# Side-chain edits in a minibinder against a SmpA/OmlA domain lipoprotein

The target is the lipoprotein SmpA/OmlA domain-containing protein from Oxalobacteraceae.

Target sequence: MKMPAKMTVLILSAGLAACSTLFPPPVNVGDPESELLTKRGQPTQRYQDGKDHLLEYALGPWGQKTFMARVGPDGKVISFEQVLTTQKFATIKVGETNKDGVLKTIGGPSETSYLPLRDLEVWSYPYKEAGVWNSIMHVHFDKAGIVRQMLNGPDMRFDPDLRFPFGMMR

Starting binder: QYRDLSVFELIKIFLEELKREKGISKFSRDEIAKEVYRKYRENRKYIKFSVSYTQAYLLVDEMLESQ

Folding the sequences together gives this model.
């Protein structure tokens, strides 16, 4: 079966996209969403925020970076930014922001947990604090889905003491 | 011996064991959580579920705050 002509043209374009994975082209304000998808692939999640929609790009095996694209009603990129930052975390309002608001601000968590003494659901977000420290932000929700606590702590996946059992020094 | 416990009950048992064996007043919360997680790893073969480091840390922190 000799290929459909339009699919053949797209395959050639895919070759150029493969080269961009080593040095991906920047996402620019004004790019159509189709170009964003070509540059970065399918998003991890999508959200609707008023007239805009959001495309989440959760990156890397360590889960420490998430980029969020905001696309306006005209189908063009308004912004493309890293959202796992101290600045973005500070916009979350304890006692006011709900789960939907957290998703639209910093994306989905890498892990969820439940704390039975306080009846809290916790969303955990690994990130590079100040670009250098391996940290996790823990966002705590009550039963109504309202943020009750933000707890910043170390990402113990990077703790050298835990790579070797305690007391196993030969 | 652990197969009918919840994650919460398991972590509480290890925290109470640590208190009895070494005390905790001289250790940070991070150090306490690490020791509780080490007890989990040492007993892993008797435990039917997985506990992440994050779960252990958050449960220990909650338990110490509720004291």
């Amino acid at each position: 079966m000799k290929m459909p002509a339009k699919m053949t043209v797209l395959i050639l374009s895919a070759g150029l996209a493969a080269c961009s994975t080593l040095f991906p082209p920047p996402v620019n304000v004004g790019d159509p969403e189709s170009e964003l998808l070509t540059k970065r692939g399918q998003p991890t999640q999508r959200y609707q925020d008023g007239k805009d929609h959001l495309l989440e790009y959760a990156l890397g095996p360590w889960g420490q970076k998430t980029f969020m694209a905001r696309v306006g009603p005209d189908g063009k990129v308004i912004s493309f930014e890293q959202v796992l930052t101290t600045q973005k975390f500070a916009t979350i309002k304890v006692g006011e922001t709900n789960k939907d608001g957290v998703l639209k601000t910093i994306g989905g968590p890498s892990e969820t947990s439940y704390l039975p003494l306080r009846d809290l659901e916790v969303w955990s977000y690994p990130y590079k604090e100040a670009g250098v420290w391996n940290s996790i932000m823990h966002v705590h929700f009550d039963k109504a889905g309202i943020v009750r606590q933000m707890l910043n702590g170390p990402d113990m996946r990077f703790d050298p003491d835990l790579r070797f059992p305690f007391g196993m020094m030969r | 011996q652990y197969r009918d416990l919840s994650v919460f009950e398991l972590i509480k048992i290890f925290l109470e064991e640590l208190k009895r064996e070494k005390g905790i007043s001289k250790f940070s919360r991070d150090e306490i959580a690490k020791e509780v997680y080490r007890k989990y790893r040492e007993n892993r073969k008797y435990i039917k579920f997985s506990v992440s480091y994050t779960q252990a840390y958050l449960l220990v922190d909650e338990m110490l705050e509720s004291q």

All structures and binding effects described here are predicted by computation, not measured in a laboratory.

## Helix 3 and the target loop around R118

The first mutant, R38→K/E62→L, is a much poorer predicted binder than the starting design, which remains the reference. In that design, binder E62 lies against target L115, L117 and R118 and hydrogen-bonds to the backbone of L117 and R118, while binder R38 has no stable partner. Leucine cannot make those bonds, a plausible cause, but the mutant's placement is too uncertain to show its contacts.

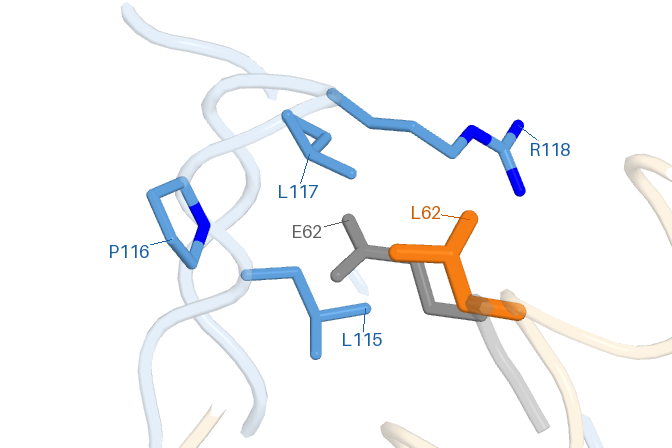
E62→L beside target L115, L117 and R118, with the old side chain gray, the new one orange and target residues blue. These views use one predicted model apiece and draw its polar contacts as dashes; some don't hold up in repeat predictions, and the text doesn't count them.

T54→N/E62→S gives a poorer predicted binder. Binder T54 rests against target E111, whereas N54 hydrogen-bonds to it and reaches target H138. The small S62 keeps only target L115, so the lost hold on the loop backbone may outweigh anything N54 adds.

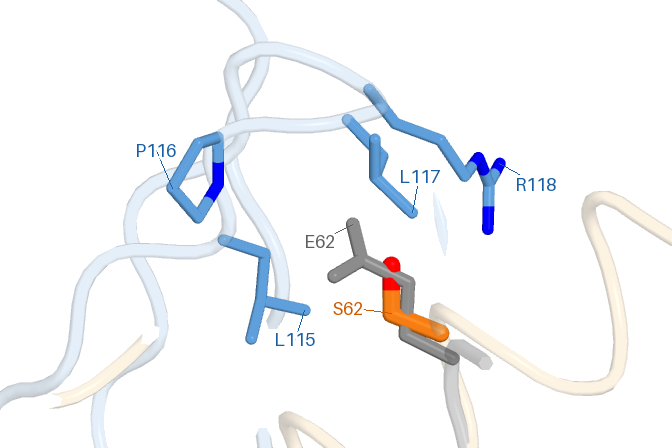
E62→S with the target stretch from L115 to R118.

D30→N/Y57→F/E62→D is a better predicted binder and becomes the reference. Binder D62 keeps the glutamate's contacts and adds a salt bridge to target R118, suggesting that a shorter acid fits this loop well. F57 settles against target L151, which the tyrosine only grazed, and N30 stays on target P154. Elsewhere, binder D61 pairs with target R118, binder M63 meets target L117, and binder K34 lies closer along target D161. No single edit can take the credit.

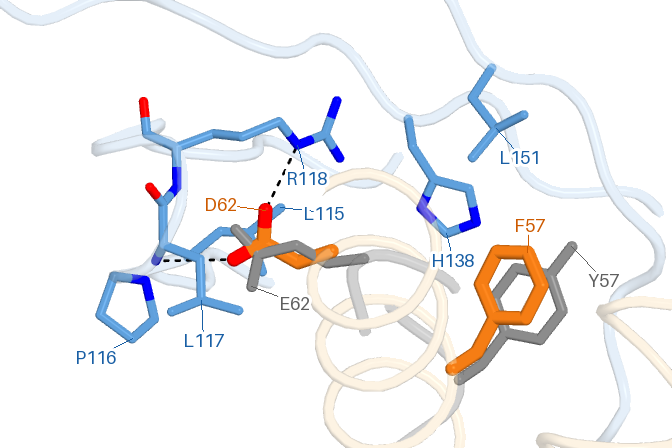
E62→D and Y57→F with target L115 to R118, H138 and L151.

## Helices 2 and 3 across the target surface

With K34→G/L58→V, the design is a much poorer predicted binder. Binder K34 forms salt bridges with target D159 and D161 and lies against M156 and L162; glycine leaves only a faint touch on L162 and may also loosen helix 2. V58 keeps target H138 and trades V122 for L115. Losing the lysine looks like the greater cost.

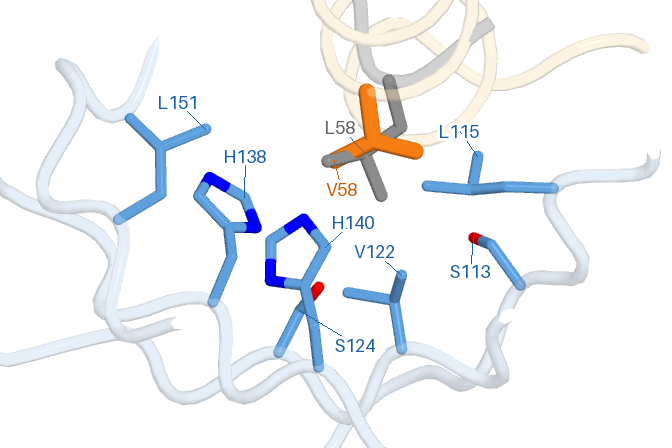
L58→V among target L115, V122 and H138.

E42→A/Q55→K/D62→A also makes a much poorer predicted binder. A42 gives up only a marginal contact with target R170, and K55 gains a salt bridge to target E111 and a hydrogen bond to the T112 backbone. A62, however, loses the bonds to the target loop backbone and the salt bridge to R118, which probably accounts for the drop.

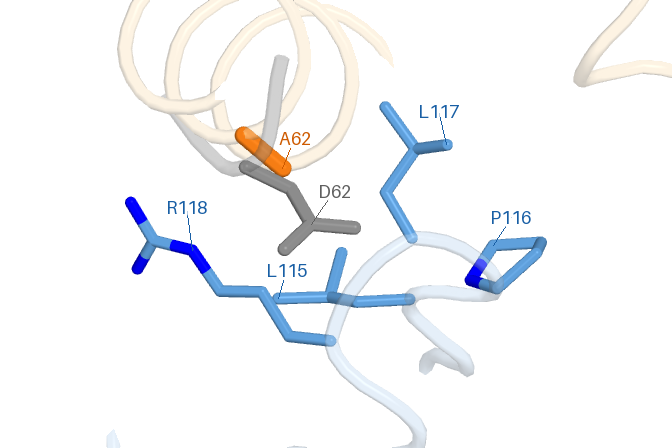
D62→A next to target L115, L117 and R118.

K12→R/S28→T/D61→N is a comparable predicted binder, and the reference stays. Binder positions 12 and 28 have no lasting target contact before or after. N61 loses the salt bridge to target R118 and just brushes L151, so the charge at 61 appears dispensable.

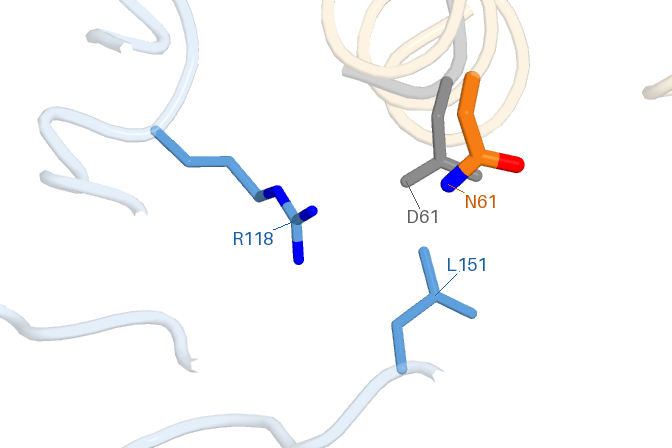
D61→N with target R118 and L151.

R41→N/S52→N/M63→L yields a much poorer predicted binder. Binder R41 leans on target L162 and hydrogen-bonds to its backbone, while the shorter asparagine scarcely reaches it. N52 preserves the hydrogen bond to target E111, and L63 still meets target L117. That points to position 41, although binder D62 also loses its packing against target R118.

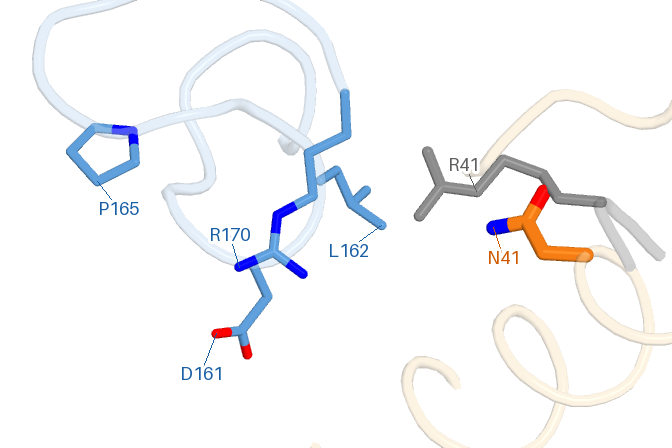
R41→N near target D161, L162, P165 and R170.

Y37→M/L58→V leaves predicted binding about the same and is not carried forward. M37 loses the tyrosine's contact with target L162, and V58 again exchanges target V122 for L115. New contacts from binder T54 and F57 may offset losses at K34, R41 and D61. Since valine is tolerated here, K34→G becomes the likelier cause of the large drop in the earlier V58 mutant.

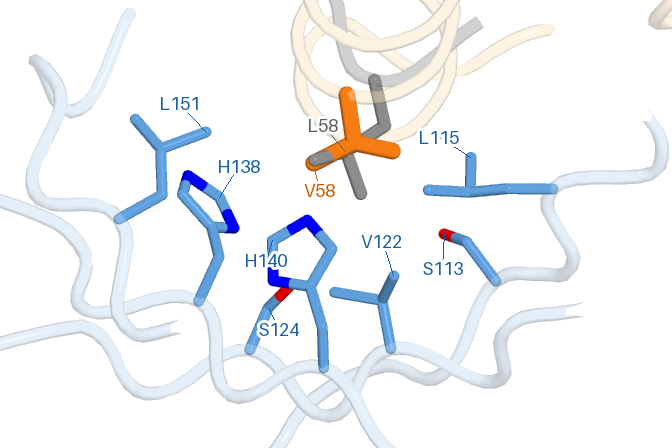
L58→V with target strand residues including L115, V122 and H138.

F57→Y/D61→S/E65→R is a similar predicted binder to the reference, which is kept. Y57 loses the packing against target L151, and S61 loses the salt bridge to target R118. Where binder E65 lay against R118, R65 makes a backbone hydrogen bond to it but brings a like charge close. These contacts do not readily explain why so little changes.

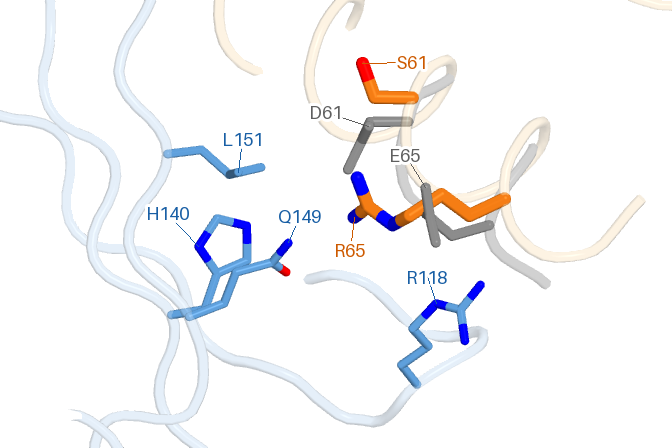
E65→R and D61→S with target R118, H140, Q149 and L151.

## The strand at target E111 and the binder's periphery

R38→K/Q55→K produces a better predicted binder, and both edits enter the reference. Binder Q55 only skims target E111 and S113, whereas K55 forms a salt bridge with E111 and a hydrogen bond to the T112 backbone. Lysine's flexible chain and charged tip suit an acid with backbone nearby. Binder position 38 moves from target R170 to L162. Each edit appeared earlier in a mutant lacking an acid at 62, a loss that may have masked a benefit, but their separate effects are unknown.

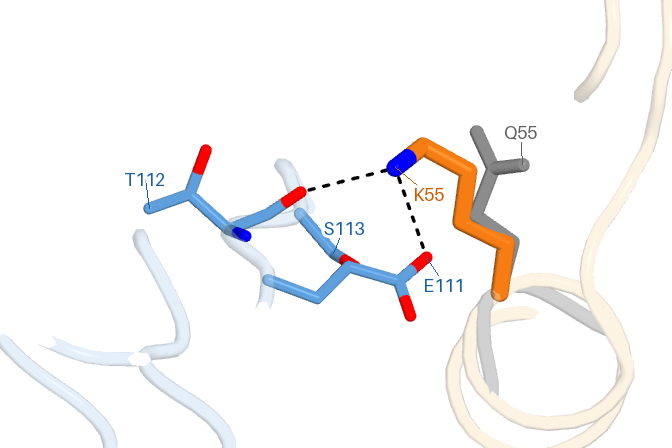
Q55→K beside target E111, T112 and S113.

D4→G/K22→R is an equivalent predicted binder, so the reference stands. Neither binder position engages the target consistently, with either the old or the new residue.

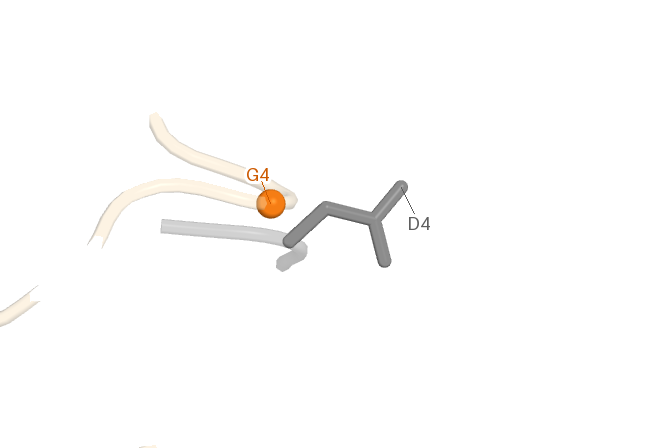
D4→G, with no target residue near enough to draw.

Y37→F/K55→R/D62→E makes a poorer predicted binder. F37 has only a light touch on target L162, where the tyrosine sat firmly. R55 loses the lysine's bonds to target E111 and T112, and E62 keeps the loop's backbone hydrogen bonds but loses the salt bridge to target R118. Every charge is conserved, which suggests that side-chain length and shape matter too.

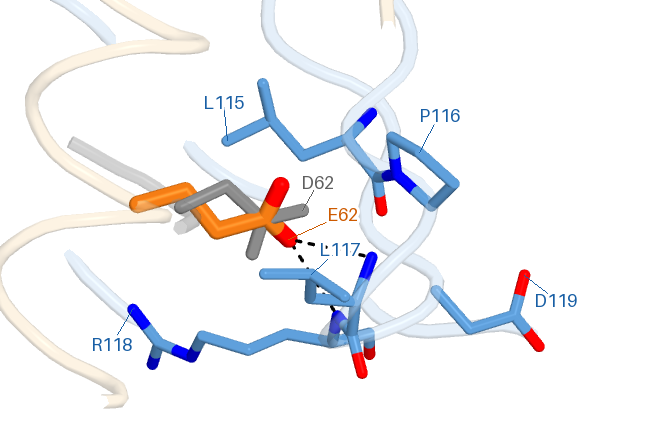
D62→E along target residues L115 to D119.

## The flanks near target L151 and P116

R29→L/L59→Y is a poorer predicted binder. L29 reaches target L151, where the arginine had no regular partner. Y59 sits against target L115, replacing the leucine's glancing contacts with Y114, L115 and P116. The added packing does not explain the decline.

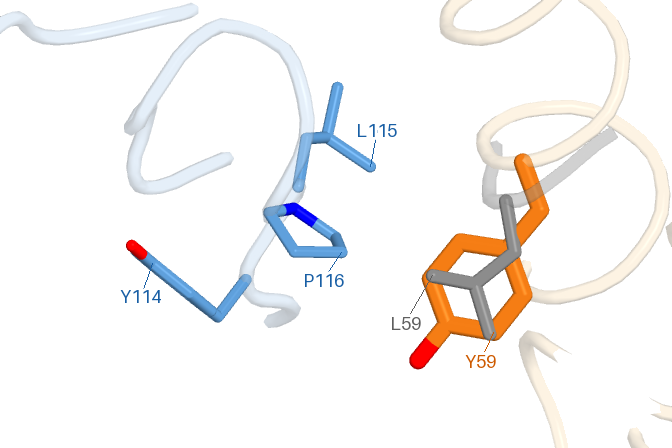
L59→Y by target Y114, L115 and P116.

F8→P/K38→H/D61→L gives a much poorer predicted binder, and the binder shifts on the target. Binder F8 covers target P116 and L117, while proline keeps only P116 and may distort helix 1. H38 has a looser contact with target L162, and L61 cannot form the salt bridge to target R118. Earlier mutants tolerate losing that bridge, so positions 8 and 38 are the stronger suspects.

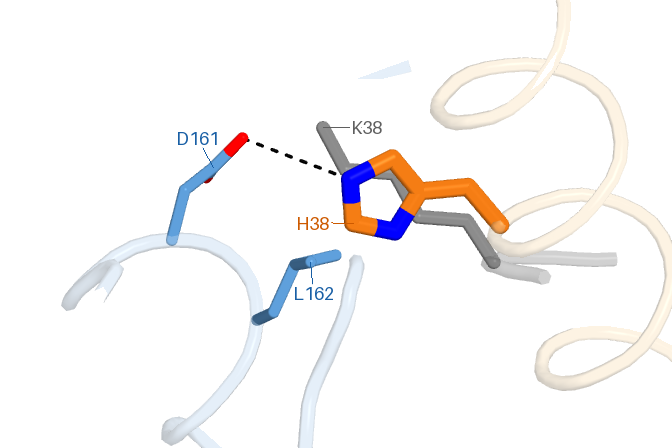
K38→H near target D161 and L162.

With R29→L/I47→S/K48→L, the design is a poorer predicted binder. L29 again gains target L151, and binder loop positions 47 and 48 make no persistent target contact in either form. Both L29 mutants fall behind, so R29 may serve the binder's own structure, but the contacts give no clear cause and the edit is never tested alone.

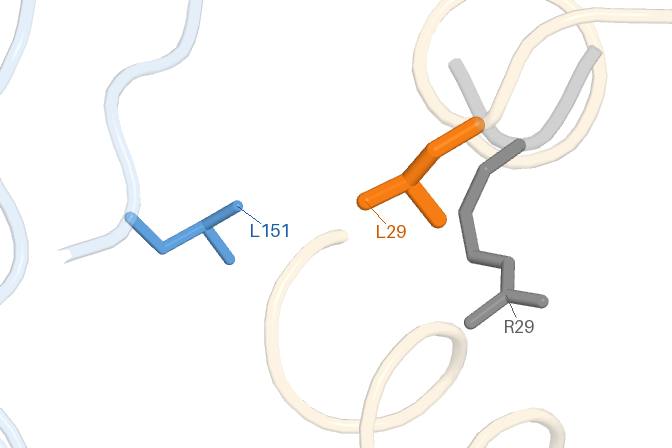
R29→L with target L151.

## The loop into helix 3 and the interface edges

S50→P/V51→I is about as good a predicted binder as the reference and is not adopted. Old and new residues alike lack a stable contact with the target, and this part of the binder loop seems able to accommodate proline.

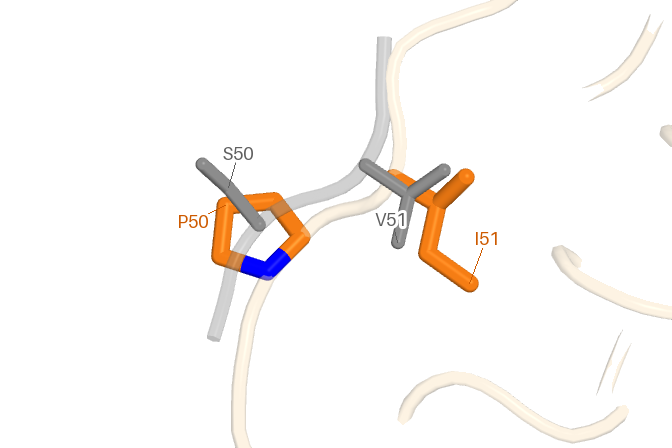
S50→P and V51→I, with no target residue close enough to show.

I47→S/T54→S results in a poorer predicted binder. Binder T54 rests on target E111, but serine, lacking the methyl group, only grazes E111, I136 and H138. Neighbouring binder K55 also loses its bonds to target E111 and T112, so threonine may help position it. I47→S makes no steady contact, yet both mutants carrying it decline, and it may share the blame.

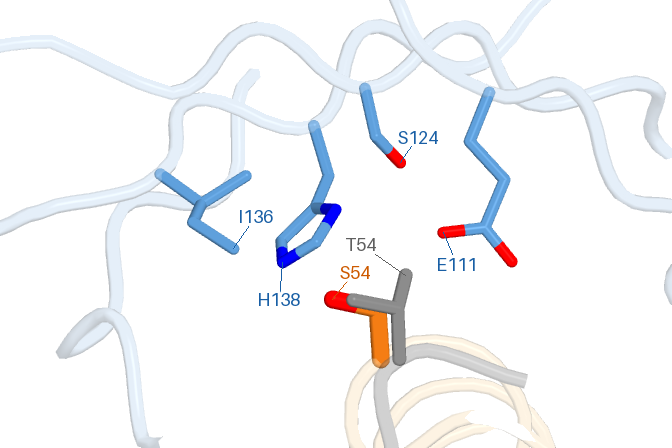
T54→S among target E111, S124, I136 and H138.

F8→D/N30→D/E65→P is a much poorer predicted binder. D8 loses target L117 and puts a charge against the nonpolar P116. D30 loosens the contact with target P154, while P65 lets go of target R118 and may disturb the end of helix 3. Binder D62 also loses its hydrogen bond to the R118 backbone. Any of these changes could contribute.

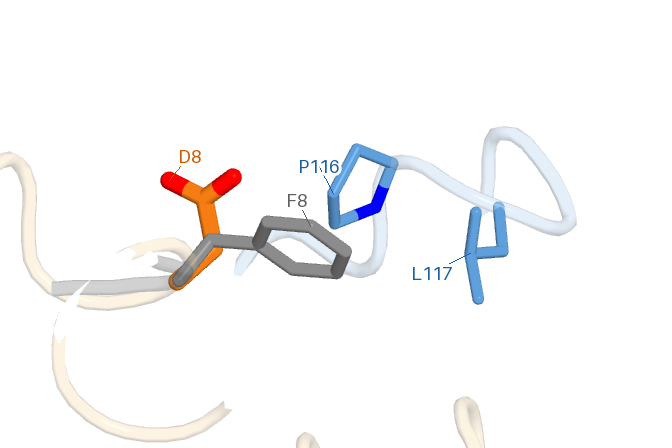
F8→D beside target P116 and L117.

## The whole interface

The best design overall carries D30→N/R38→K/Q55→K/Y57→F/E62→D. It is a much better predicted binder than the start, and its interface is modelled with confidence.

Final binder: QYRDLSVFELIKIFLEELKREKGISKFSRNEIAKEVYKKYRENRKYIKFSVSYTKAFLLVDDMLESQ

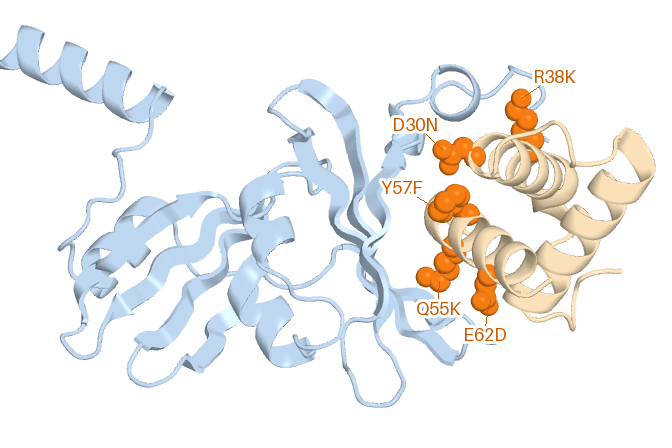
The final complex, with the target pale blue, the binder pale orange and side chains that differ from the start as orange spheres.

The predictions favor a binder with well-placed charges facing the target's own. At binder position 62 they favor an acid, preferably aspartate, to meet the backbone of target L117 and R118 and the charge of R118. At 55 they favor lysine for target E111 and T112, with threonine beside it at 54. On helix 2 they favor long basic side chains: K34 for target D159 and D161, and R41 for the backbone of target L162.

Nonpolar contacts complete the modelled interface, with binder F8 on target P116 and L117, binder F57 on target L151, binder L58 on target V122 and H138, and binder Y37, K38 and Y53 around target L162. Binder positions 4, 12, 22, 28, 50 and 51 tolerate the edits tried, and 61 accepts small polar residues.

Because every mutant combines edits, these preferences are inferences. With that caution, the predictions argue against removing the acid at 62, shortening 34 or 41, replacing F8 with proline or aspartate, or putting leucine at 29 or serine at 47. They also give no reason to assume that extra hydrophobic contact helps, or that a swap preserving charge at 55 or 62 is harmless.